The target was the uncharacterized 12.4 kDa protein in the nrdA-td intergenic region of Enterobacteria phage T4.

Target sequence: MTNYSSVGRLCRVVNKYKSDFDVNIHRGTFWGNYVGKDAGSREAAIELFKKDFIRRIKSGEITKAHLEPLRGMRLGCTCKPKPCHGDIIAHIVNRLFKDDFQVEDLCN

Starting nanobody, numbered sequentially along its chain: QLQLVESGGGLVQAGGSMRLSCAASRNVSDYWSGWHRQAPGKQRELVAKIKKKYTSYADSVKGRFTISRDNTKNTVYLQMNSLKVEDTAVYYCAAFDLETAKFYWGQGTQVTVSS

However plausible they seem, all structures and binding effects here were computed, not measured.

The first step was T55N+L98M+A101L. In the binder's CDR2, Thr55 had hydrogen-bonded to target Asn3; in CDR3, Leu98 had rested against target Val23 and Pro69, and Ala101 against target Phe30. Predicted affinity decreased. Met98 kept leucine's contacts, Asn55 bonded to the target backbone at Thr2 and Tyr4, and Leu101 reached target Trp31 and His66. Binder Phe96 and Phe103 lost contact with target His66 and Ala65, respectively, but no single mutation could be blamed.

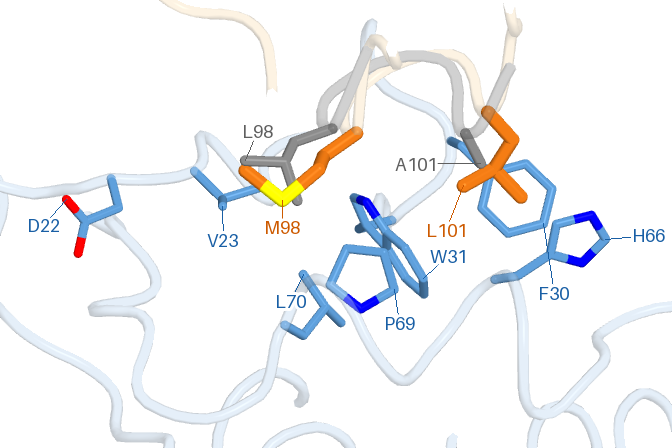
L98M+A101L near target Val23, Phe30, Trp31 and Pro69, with old side chains gray, new ones orange and target residues blue. Throughout, dashed lines are the polar contacts of just the one model drawn; the description keeps to bonds found in a majority of the models.

Next came K53E+Y54N+E99D. Binder Lys53 and Tyr54 had leaned on target Tyr4, while Glu99 had met target Thr29 and Phe30. The result was a decrease in predicted affinity. Asn54 gained a hydrogen bond to target Arg9 and Asp99 kept glutamate's contacts, but Glu53 left Tyr4, and binder Trp32 and Leu98 lost some hydrophobic contact. Changes in either loop could have contributed.

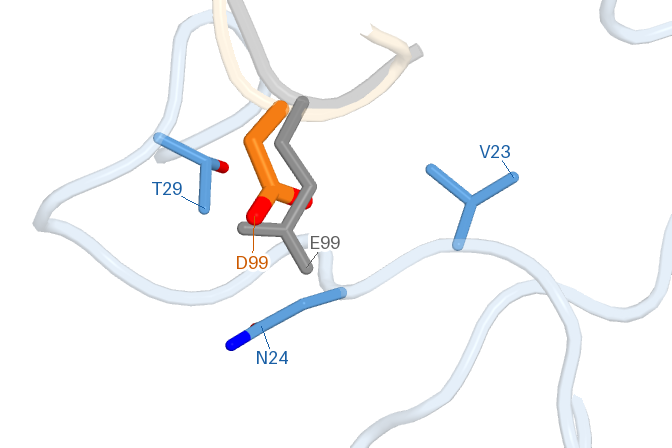
E99D beside target Val23, Asn24 and Thr29.

L98F enlarged the binder leucine that lay against target Val23 and Pro69. Predicted affinity was essentially unchanged, so the starting design remained the parent. The ring additionally reached target Leu70 and Met73, but the binder shifted and its Trp32 lost a hydrogen bond to the target backbone. This hydrophobic patch apparently had room for a ring, with gains offset elsewhere.

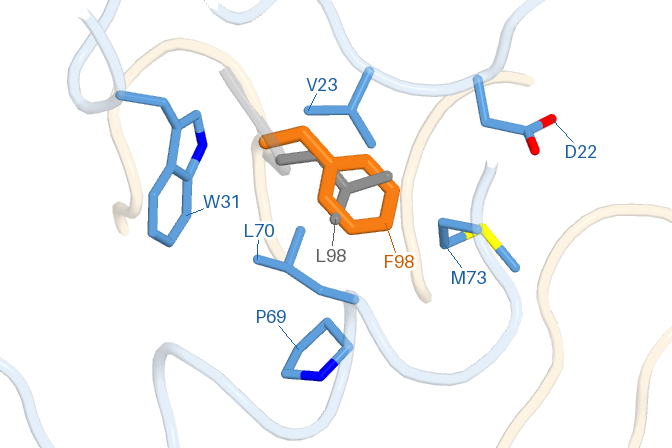
L98F among target Val23, Pro69, Leu70 and Met73.

K53M+F96W+E99N altered the binder's contacts with target Tyr4 (Lys53), His66 and Pro69 (Phe96), and Thr29 and Phe30 (Glu99). Predicted affinity decreased sharply. The binder could not be placed reliably, leaving no contacts to interpret. Tryptophan may have fitted poorly against the target helix, although the other mutations could have mattered too.

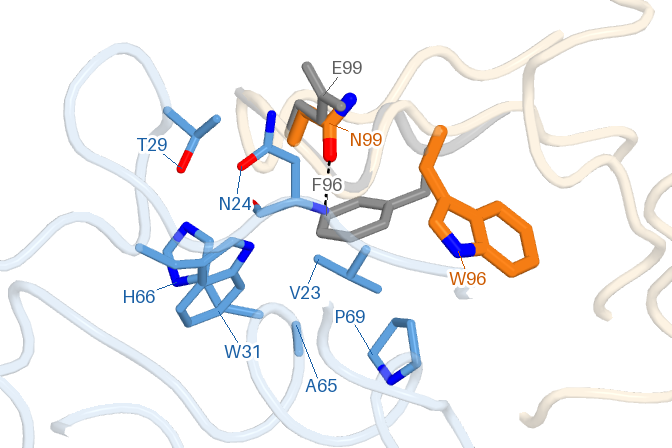
F96W+E99N with target Thr29, Trp31, His66 and Pro69.

In T55Y+F96V+L98M, the binder's Thr55 had bonded to target Asn3, and its Phe96 and Leu98 had shared target Pro69. A large decrease in predicted affinity followed, again without a dependable binding geometry. Valine offers much less surface than phenylalanine and might have left the helix poorly covered, but its effect was not isolated.

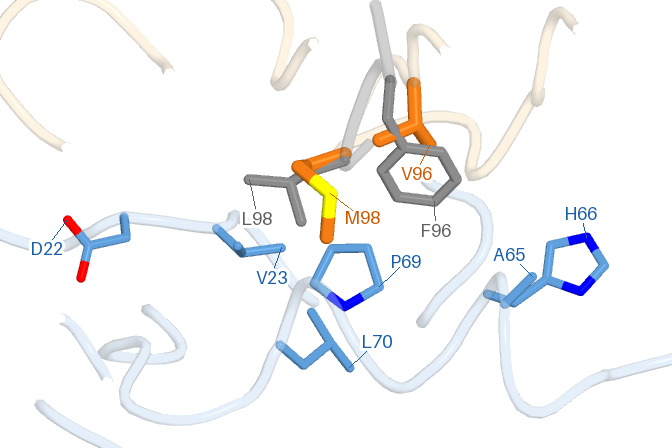
F96V+L98M with target Val23, His66 and Pro69.

K49I+T55Y replaced binder Lys49, which had formed a salt bridge with target Glu68, and Thr55, the partner of target Asn3. Predicted affinity decreased greatly. Ile49 touched target Pro69, and Tyr55 made hydrogen bonds along target Asn3, Tyr4 and Ser5, yet the salt bridge vanished and binder Leu98 left Pro69. Removing the charge or accommodating the tyrosine may have cost more than the new contacts returned.

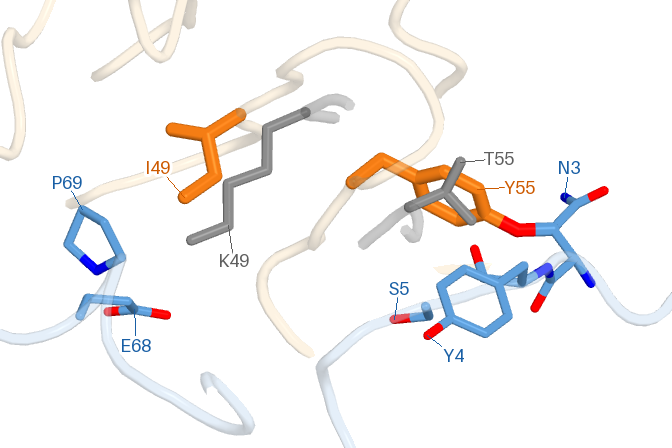
K49I+T55Y near target Asn3, Tyr4, Ser5, Glu68 and Pro69.

The next step, T55L+A101M, changed the binder residues touching target Asn3 and Phe30, respectively. Predicted affinity held about level, and the parent was retained. Leu55 met target Met1 and Thr2, while Met101 extended to target Trp31 and His66. As with Leu101, binder Phe96 and Phe103 lost helix contacts, suggesting that a longer side chain here competed with its neighbours for the same surface.

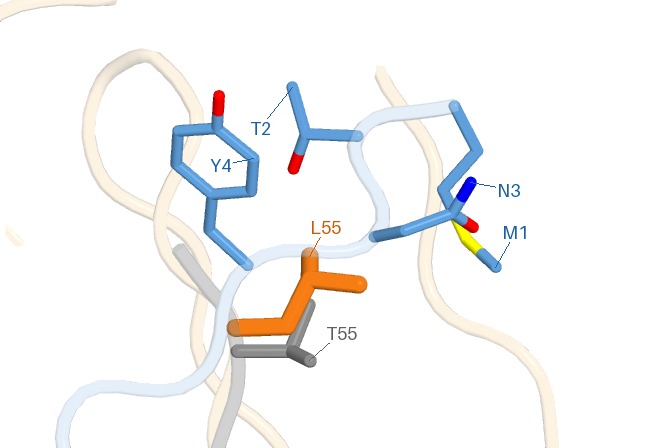
T55L beside target Met1, Thr2, Asn3 and Tyr4.

E99D alone shortened the binder glutamate that lay against target Thr29 and shared a backbone hydrogen bond with target Phe30. This decreased predicted affinity. Asp99 preserved both interactions, so local contacts did not explain the result. Farther away, binder Lys53 and Tyr54 lost packing against target Tyr4, possibly reflecting a subtle rearrangement.

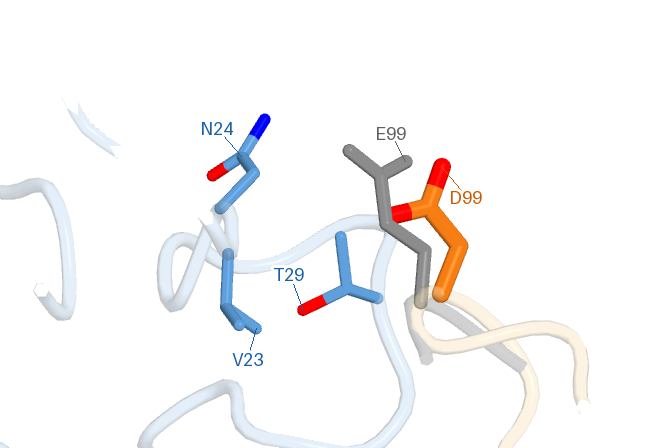
E99D with target Val23, Asn24 and Thr29.

K51Y replaced a CDR2 lysine that had only grazed target Asp22 and Met73. Predicted affinity increased, and this design became the parent. Tyr51 lay against both residues and hydrogen-bonded to the Asp22 backbone. A broad ring with a polar tip probably suited this mixed surface better than a flexible lysine. The binder also shifted, bringing its framework Leu46 against target Glu68 while losing the Lys49 salt bridge, which was evidently dispensable in this arrangement.

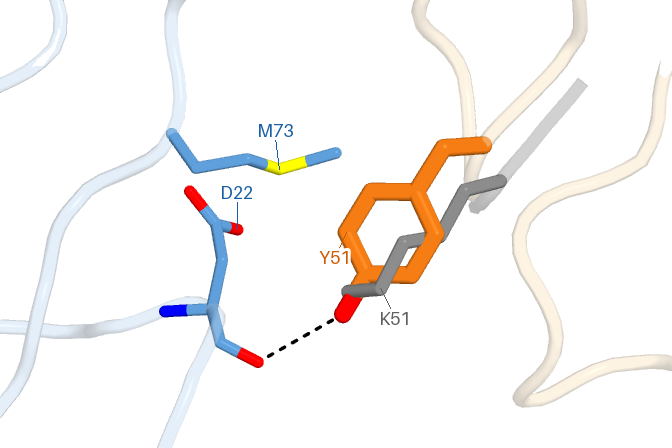
K51Y beside target Asp22 and Met73.

Y51V+K52F exchanged that tyrosine, with its contacts to target Asp22 and Met73, and binder Lys52, which had brushed target Phe21 and Asp22. There was a steep decrease in predicted affinity. Val51 retained only Met73, and Phe52 touched Asp22 without replacing the hydrogen bond. Losing the tyrosine was a likely cause, though Phe52 may have added to the cost.

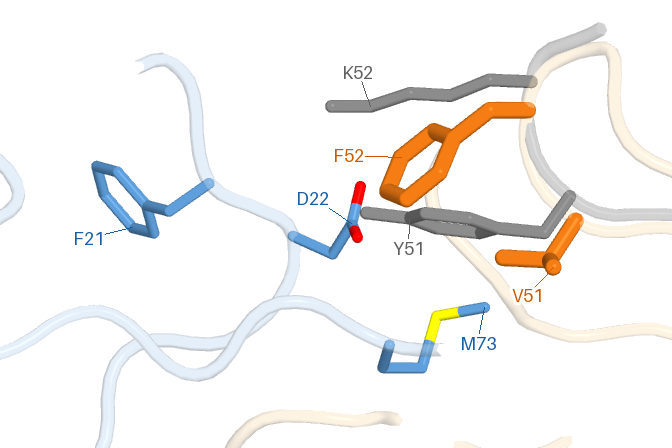
Y51V+K52F near target Phe21, Asp22 and Met73.

L98Y+E99D+F103Y returned to CDR3. Binder Leu98 had contacted target Val23 and Pro69, Glu99 target Thr29 and Phe30, and Phe103 target Ala65, His66 and Pro69. The combination increased predicted affinity, and all three mutations joined K51Y in the parent. Tyr98 reached target Leu70 and hydrogen-bonded to the Pro69 backbone, while Tyr103 bonded to the Ala65 backbone. The binder shifted, restoring its Lys49 salt bridge. Since L98F had been neutral and E99D unfavorable on the earlier parent, the tyrosine hydroxyls were plausible contributors, although neither tyrosine was tested alone.

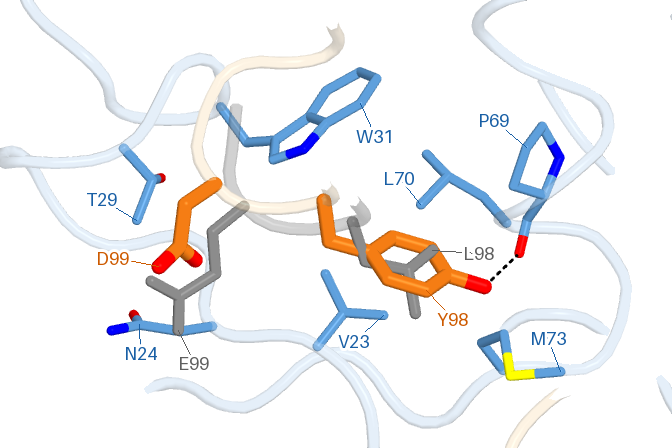
L98Y+E99D among target Val23, Thr29, Pro69 and Leu70.

Y57L+D99R changed binder Tyr57, which had rested on target Tyr4, and Asp99, which had met target Thr29 and Phe30. Predicted affinity scarcely moved, and neither mutation was kept. Leu57 touched target Thr2 and bonded to the Tyr4 backbone. Arg99 preserved aspartate's contacts despite the reversed charge, suggesting that those contacts did not require an acidic side chain.

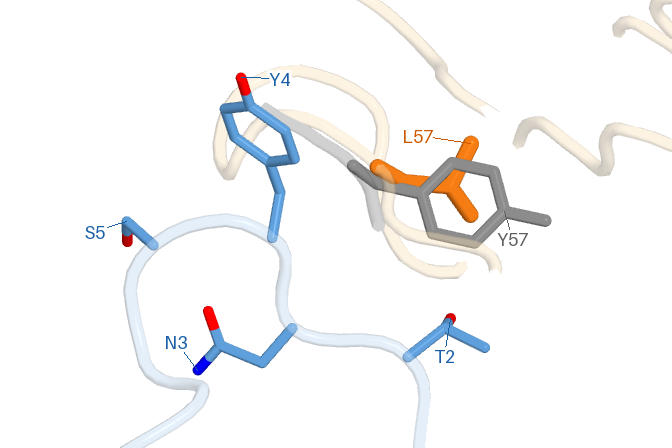
Y57L near target Thr2, Asn3, Tyr4 and Ser5.

In T55L+Y57N, binder Thr55 had by now only skimmed target Asn3, while Tyr57 had contacted target Tyr4. A slight increase in predicted affinity made this the new parent. Leu55 settled against Asn3, Asn57 made no lasting target contact, and binder Lys53 regained its packing against Tyr4. A closer fit along the target's N-terminal loop may have supplied the small gain.

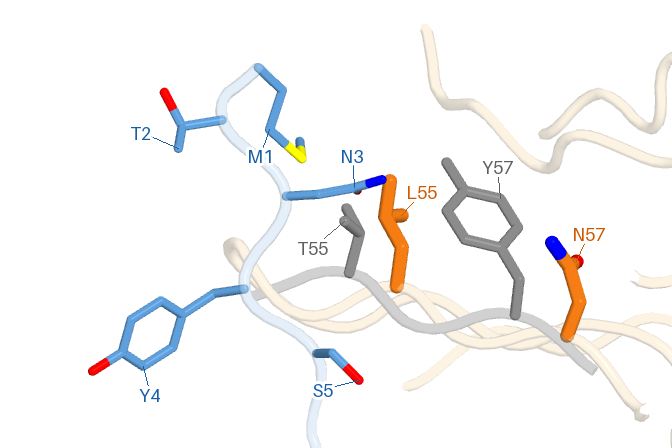
T55L+Y57N alongside target Met1 through Ser5.

W32M+F96I+T100V involved CDR1's Trp32, which had touched target Pro69, along with binder Phe96, against target Trp31, His66 and Pro69, and Thr100, at the edge of target Phe30. Predicted affinity decreased drastically, and no reliable placement emerged. Removing two aromatic rings around Pro69 plausibly undermined the hydrophobic core of the interface, though the individual effects could not be separated.

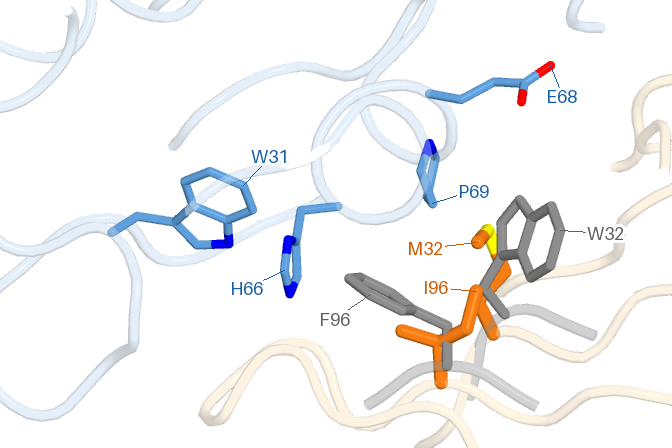
W32M+F96I with target Trp31, His66, Glu68 and Pro69.

Y54S trimmed a binder tyrosine that had contacted target Tyr4, Asp22 and Met73 and hydrogen-bonded to target Asp22 and Arg74. Predicted affinity decreased. Ser54 kept only the Tyr4 contact. Serine also carries a hydroxyl, but without the ring it was probably too short to span these residues.

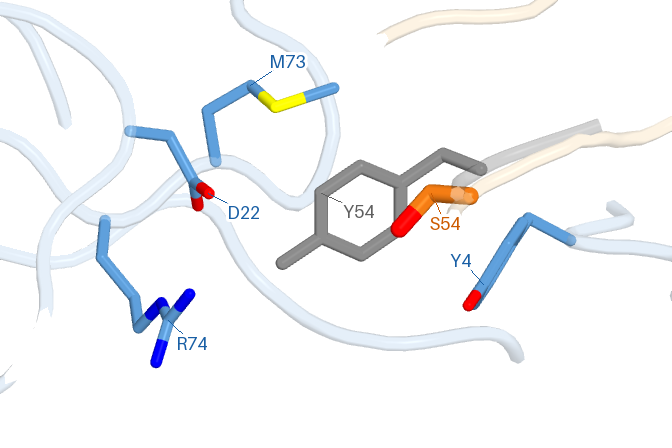
Y54S among target Tyr4, Asp22, Met73 and Arg74.

The best design overall carried K51Y+T55L+Y57N+L98Y+E99D+F103Y. Its predicted affinity was far higher than that of the starting nanobody, and its interface was modelled with confidence.

Final sequence: QLQLVESGGGLVQAGGSMRLSCAASRNVSDYWSGWHRQAPGKQRELVAKIYKKYLSNADSVKGRFTISRDNTKNTVYLQMNSLKVEDTAVYYCAAFDYDTAKYYWGQGTQVTVSS

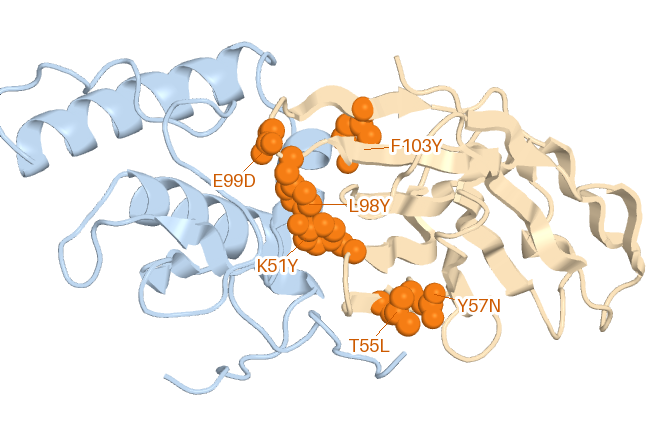
The final complex, with the target pale blue, the binder pale orange and side chains that differ from the start as orange spheres.

Overall, the predictions favored aromatic binder side chains around target Pro69: Trp32, Phe96 and Tyr98, with Tyr103 nearby at target Ala65 and His66. They also favored binder Tyr51 and Tyr54 against target Asp22 and Met73, both supported by single mutations. The recurring feature was a ring that covered surface while offering a hydrogen bond, often to the target backbone. Evidence was weaker for keeping binder Lys49 opposite target Glu68 and for pairing Leu55, against target Asn3, with Asn57. Binder position 99 held its backbone bond to target Phe30 with either charge, and enlarging binder Ala101 brought no evident benefit. The predictions disfavored small replacements for binder Tyr51 or Tyr54, and every tested combination that introduced Tyr55 or replaced Trp32 or Phe96.